# Shaping a minibinder for a cysteine dioxygenase family protein

The target is a cysteine dioxygenase family protein from Paraburkholderia: MNEFKVSASREQIIGRLVGALSNDSTSPPLDLLPELRKVLTAARPLGEVLTERQRTGNCERYERDLLYSHPDGHFSIMLLTWQPGQRSPVHGHWTWCGYLVLKGALSEDHFGWEDGKLVQLGERLRSVGDVVVGEPSLHDVHRLGNPHHETAVSLHVYGVGKELIPTHINRIFDSVNV

The starting binder has 71 residues: MLMTAEEIKKDLKEIYKGIKESKDPEIKKLFKQYKVAAIGLLYAVEKHPEQYEEFAEEYEKSRKELEKALQ

Backbone model:
């Protein structure tokens, strides 16, 4: 009996994730989110095999590393690396999405609309292994950030191909009332 | 004049049939944009009717852009 097991490589873990997401039918799946949650949960071992670049990130802004984009534009998989203090814009989503925290922790600030203005309603800390999935929504407005002194890493899946990543993932809101 | 989920799915299917033979990269990109908007509207119609207008506006815009490119 083998008393140890060989950990899966990054390529094997990403390949399994791609395979699981690509098994979907050609019809738009309205009940995708439970499966997405399951698929992201299974990707947790990726945190043990991050590259040095992926663990380091970029001092100018959070780093986005495209790991896969489906050739027909069904989804993309990205790795995001957050140095201390780095934050996303405040945004809603044009498409379904999900993420998994692989290293460190992320704060998720929640915003709501009051009298036509965005107001922060709360904050939740997401720890290693946490999975969050979301439907397309312009009313579930949030911002992710790294509030801690160590680098955070998260794995993201978005319901768009790579050519649409700059324009069709996030609906960015330029300012937030305090 | 709210669209139903069945109407959105039917429109998506008919648009795809009209462009499936196209090799034009611009048409393919515009269809992918339209498809994202159509899926967003499906979620609004089925689960979040309060967001219908925002997603319907994006759907109409993307559909019009694709139609113009097909002329």

The site consists mostly of target loops. The binder's second helix reaches target Pro28 to Leu30, Asp72, Gly73 and Glu135, along with a patch around Val160 and Leu164. Its third helix meets target Trp94 and the loop from Pro136 to His139.

All structures and binding outcomes here are computed, not measured in a lab. Each round alters the best design so far, called the reference, and is judged against it.

## Round 1: K29V and E46Y

Could K29V with E46Y boost affinity? No, predicted binding stays about level, so neither is kept. Binder Val29 rests against target Glu163, which the lysine only grazed. Binder Tyr46 keeps the glutamate's contact with target Leu30 and adds Pro28, but the extra packing brings no clear benefit.

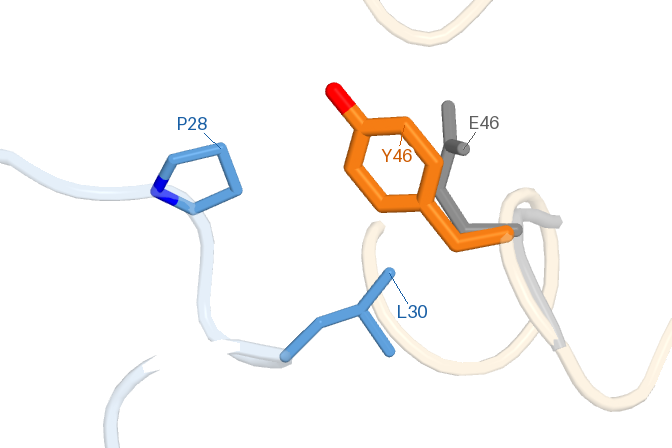
E46Y beside target Pro28 and Leu30, with the old side chain gray, the new one orange and target residues blue. Throughout, dashed lines are the polar contacts of just the one model drawn; the text counts only contacts that most of the models share.

## Round 2: Q51Y and E54D

Would I regret ordering Q51Y with E54D? Probably; predicted binding gets worse. In the reference, binder Gln51 hydrogen-bonds to target Ser137 and the backbone of Leu138 and His139, while binder Glu54 bonds to target His139. The variant cannot be placed reliably, so damage to this network is only an inference.

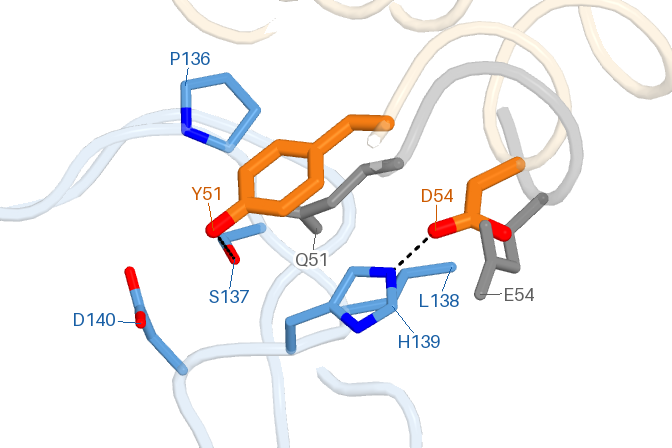
Q51Y and E54D near target Ser137, Leu138 and His139.

## Round 3: V36T

Should V36T be avoided? On this reference, yes: modelled binding drops. Binder residue 36 touches target Val160 either way. Threonine swaps a methyl for a hydroxyl, which may be a poorer partner for that nonpolar neighbour in this setting.

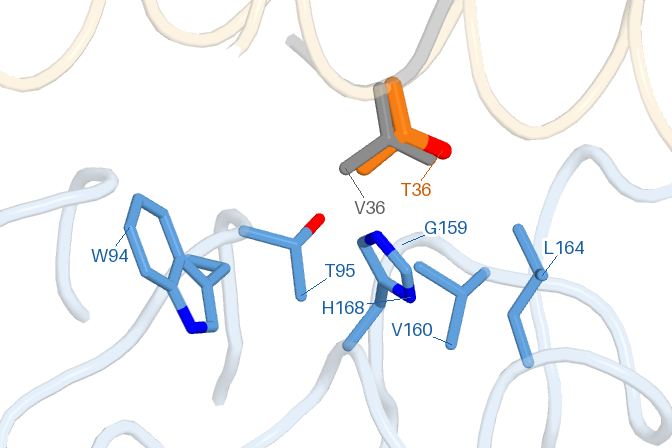
V36T among target Trp94, Val160, Leu164 and His168.

## Round 4: K29M and Q51Y

How would K29M with Q51Y change engagement with the target? It is predicted to weaken. Binder Met29 gains packing against target Glu163. Binder Tyr51 preserves much of the glutamine's network but loses the backbone bond to target Leu138, and binder Tyr43 loses its bond to target Pro29. These losses may outweigh the new contacts.

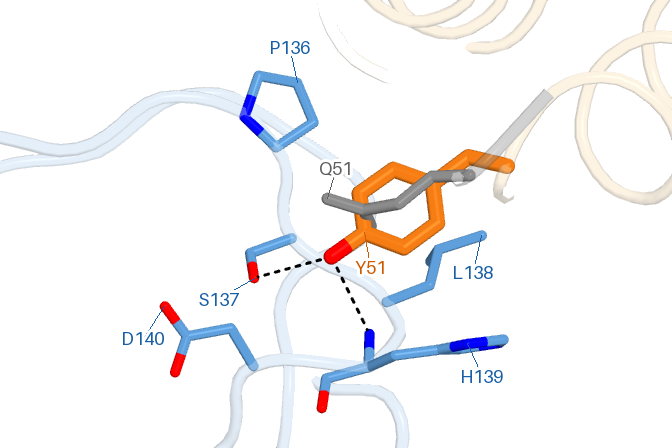
Q51Y beside target Ser137, Leu138 and His139.

## Round 5: V36S and Y43K

True or false: with V36S and Y43K, the design binds less well than the reference. True, far less well by prediction, and its placement is uncertain. Binder Val36 normally touches target Val160, while binder Tyr43 lies against target Leu30, Glu135 and Pro136. A small serine and a charged lysine plausibly cannot replace that packing.

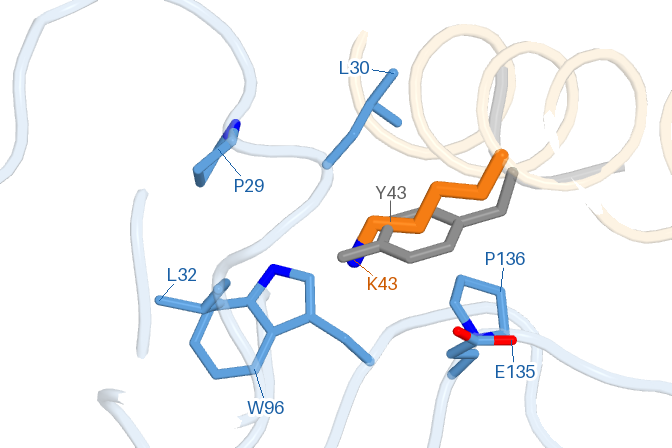
Y43K, overlaid on the reference pose, near target Pro29, Leu30, Glu135 and Pro136.

## Round 6: K35S, V36S, Q51H and E54I

Is the K35S, V36S, Q51H and E54I variant a stronger binder? No, it is computed to be far weaker. No dependable arrangement emerges. Binder Lys35 only brushes target His74 in the reference, so likelier causes are lost packing on target Val160 and lost hydrogen bonds around His139.

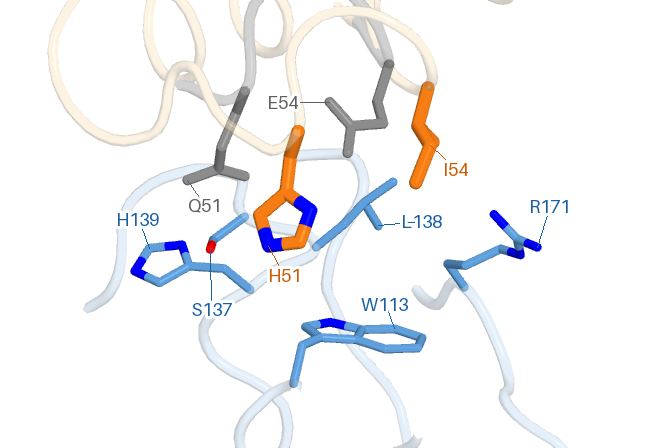
Q51H and E54I near target Ser137, Leu138, His139 and Arg171.

## Round 7: E46K and F55Y

Could E46K with F55Y boost affinity? No, the pair is expected to reduce it. Binder Lys46 gives up the glutamate's contact with target Leu30. Binder Tyr55 bonds to the backbone of target Trp94 but loses the phenylalanine's packing on Pro136 and Ser137, possibly a poor trade.

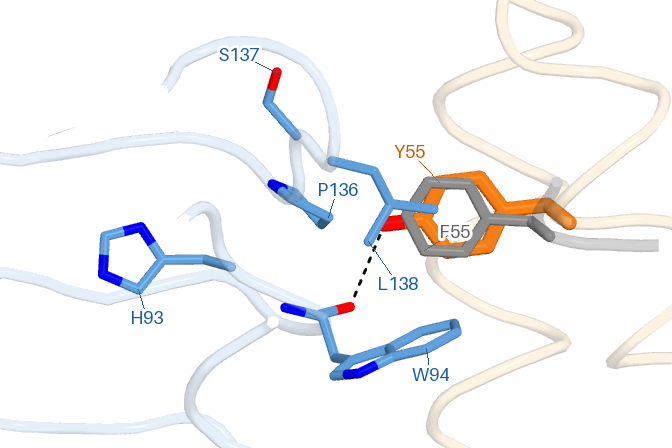
F55Y beside target Trp94, Pro136, Ser137 and Leu138.

## Round 8: K32F

Is K32F something I'd regret ordering? No, predicted binding improves greatly, and this becomes the reference. Binder Lys32 forms a salt bridge with target Glu163. The phenylalanine instead packs against target Glu163 and Leu164 while still touching Asp72 and Gly73, suggesting that a broad nonpolar ring is worth more here than a charge pair. Binder Tyr16, Ile19 and Lys35 also gain contacts with the target's Asp72 to His74 loop.

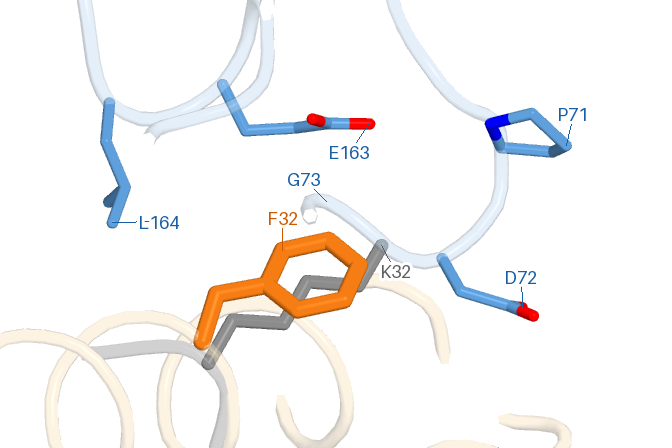
K32F among target Asp72, Gly73, Glu163 and Leu164.

## Round 9: F32L, I39A, L42I and E58R

Should the combination of F32L, I39A, L42I and E58R be avoided? Yes, modelled binding drops sharply. Binder Leu32 misses target Glu163 and Leu164, binder Ala39 shifts from target Pro29 to Pro28, and binder Ile42 lets go of target Leu30. A new backbone bond from binder Arg58 to target Thr167 apparently cannot offset the thinner packing.

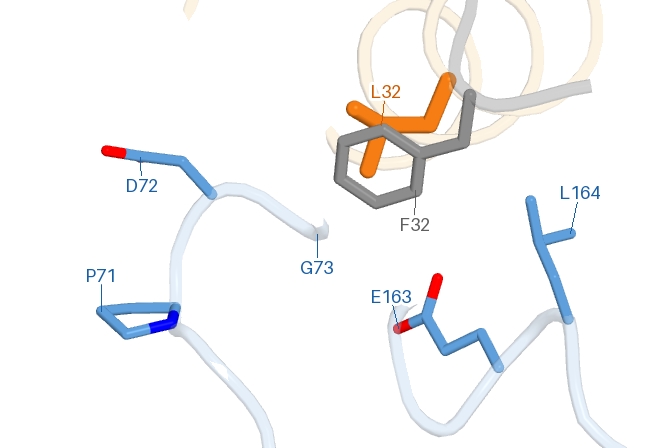
F32L among target Asp72, Gly73, Glu163 and Leu164.

## Round 10: Q33I and Q51H

How would Q33I with Q51H affect engagement? It weakens greatly in the prediction. Binder residue 33 still touches target Leu164 and His168. Binder His51 stays against target Ser137 and His139 but makes none of the glutamine's hydrogen bonds, so it is the likelier cause.

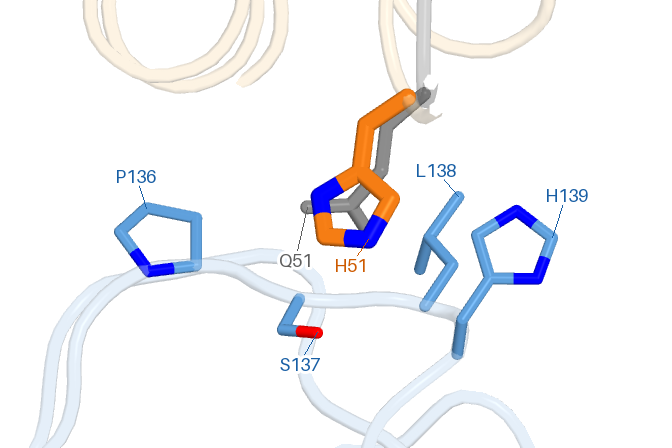
Q51H beside target Ser137, Leu138 and His139.

## Round 11: V36A, I39V, E50D and Q51K

True or false: V36A, I39V, E50D and Q51K together weaken binding. True, and the predicted loss is large. The first three shorten side chains that touch target Trp94, Pro29 and His139, respectively, and lysine cannot accept hydrogen bonds as glutamine does. Without a trustworthy pose, these explanations remain tentative.

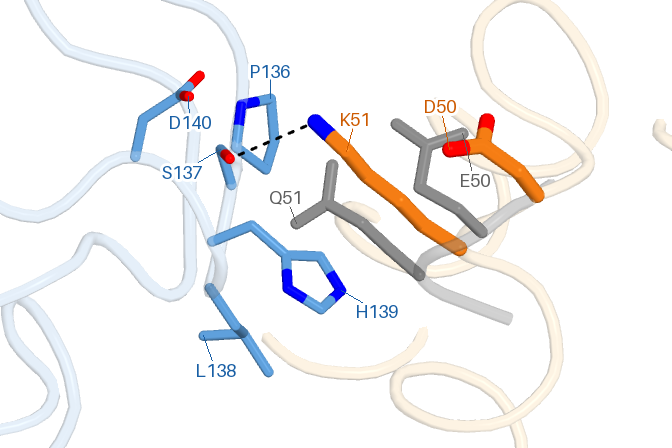
Q51K and E50D near target Ser137, His139 and Asp140.

## Round 12: I19V, Q33M, Y34F and E54D

Do I19V, Q33M, Y34F and E54D make a stronger binder? No, a far weaker one by prediction. Binder Val19 no longer reaches target Asp72, and binder Tyr16 and Lys35 lose contacts with the same loop, which may explain the drop. Binder Asp54 keeps its bond to target His139 but leaves Leu138. Binder residue 33 keeps its partners, and 34 has no steady contact either way.

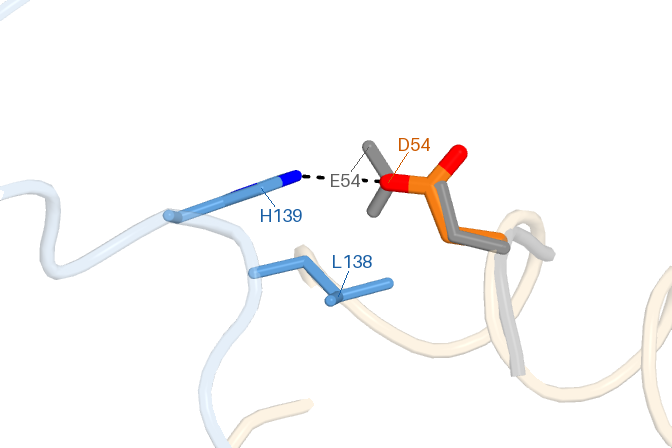
E54D beside target Leu138 and His139.

## Round 13: V36I and F55Y

Could V36I with F55Y raise affinity? No, computed binding falls steeply. Binder Ile36 reaches beyond target Trp94 to Val160, Leu164 and His168. Binder Tyr55 bonds to the backbone of target His93 and Trp94 but again loses Pro136. Contacts grow overall and do not readily explain the result, though crowding is possible.

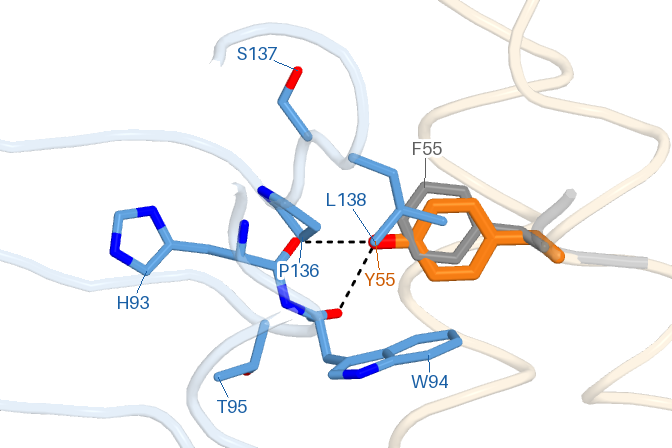
F55Y beside target His93, Trp94, Pro136 and Leu138.

## Round 14: V36T and E54D

Would I regret ordering V36T with E54D? No, predicted binding improves, and both join the reference. Binder residue 36 moves from target Trp94 to Val160, while binder Asp54 touches target Leu138 without the glutamate's bond to His139. Binder Leu12 and Leu42 gain contact with target Pro28, and binder Lys47 bonds to the backbone of target Leu30.

V36T alone hurts the starting design, and E54D appears in earlier losing combinations. The gain therefore seems to depend on context, perhaps a subtle reseating with binder Phe32 present.

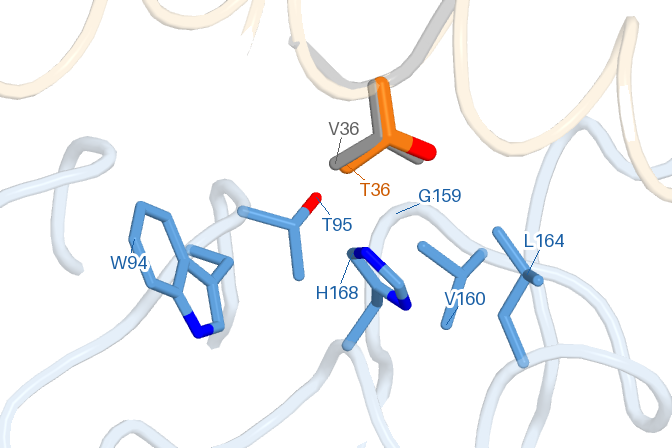
V36T among target Trp94, Val160, Leu164 and His168.

## Round 15: S22T, E46L, Q51E and E58L

Should the set of S22T, E46L, Q51E and E58L be avoided? No, it boosts modelled binding, and all four are carried forward. Binder Glu51, shaped like glutamine, keeps the bonds to target Ser137 and Leu138 and adds bonds to His139. Binder Leu46 and Leu58 touch target Leu30 and Trp94, respectively, and may suit these nonpolar partners better than glutamates do, despite a lost bond to target His168. Binder residue 22 still makes no steady contact. No single change can take the credit.

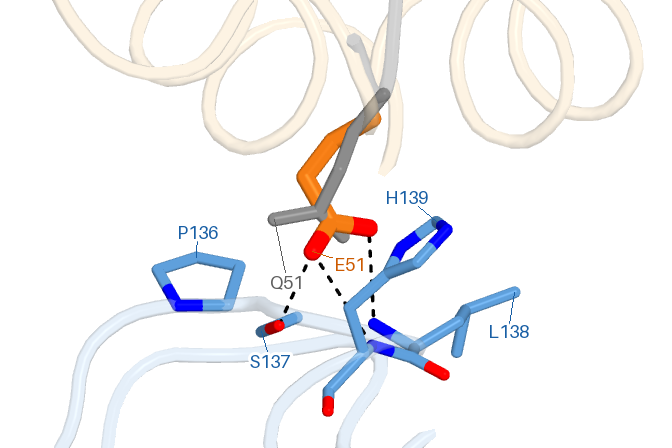
Q51E beside target Ser137, Leu138 and His139.

## Round 16: K47R and H48F

How would K47R with H48F alter engagement? It is expected to weaken. Binder Arg47 retains the salt bridge to target Glu135 but not the lysine's packing. Binder Phe48 touches target Glu135 and His139 yet cannot supply the histidine's hydrogen bond, probably leaving the carboxylate less well paired.

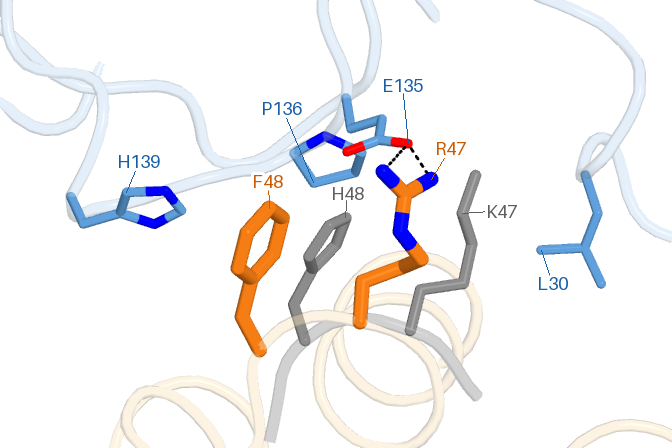
K47R and H48F near target Leu30, Glu135 and His139.

## What this target wants

The best design comes from round 15 and carries S22T, K32F, V36T, E46L, Q51E, E54D and E58L. It is predicted to bind far better than the start, with a confidently modelled interface.

Its sequence is: MLMTAEEIKKDLKEIYKGIKETKDPEIKKLFFQYKTAAIGLLYAVLKHPEEYEDFAELYEKSRKELEKALQ

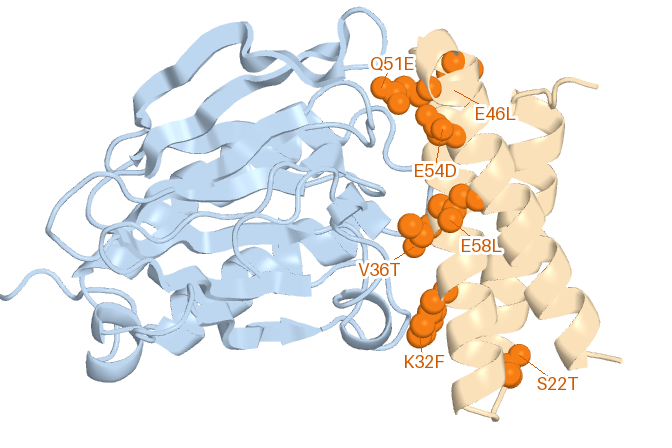
The final complex, with the target pale blue, the binder pale orange and side chains that differ from the start as orange spheres.

The predictions most clearly favor phenylalanine at binder position 32, spanning target Asp72, Gly73, Glu163 and Leu164. The remaining preferences rest mostly on combined changes. They favor nonpolar packing by binder Ile39, Leu42, Tyr43 and Leu46 along target Pro28 to Leu30, by binder Phe55 and Leu58 on target Trp94, and by binder Ile19 beside target Asp72.

Along the target's Glu135 to His139 loop, they favor polar partners: binder Lys47 and His48 for target Glu135, and glutamate or glutamine at binder position 51. Binder position 36 seems to suit a valine-sized side chain, with threonine helping only alongside binder Phe32 and Asp54.

The predictions disfavor the tested combinations that put tyrosine, histidine or lysine at binder position 51, tyrosine at 55, lysine at 43, phenylalanine at 48, or a smaller or larger residue at 36. Extra contacts alone do not guarantee better predicted binding.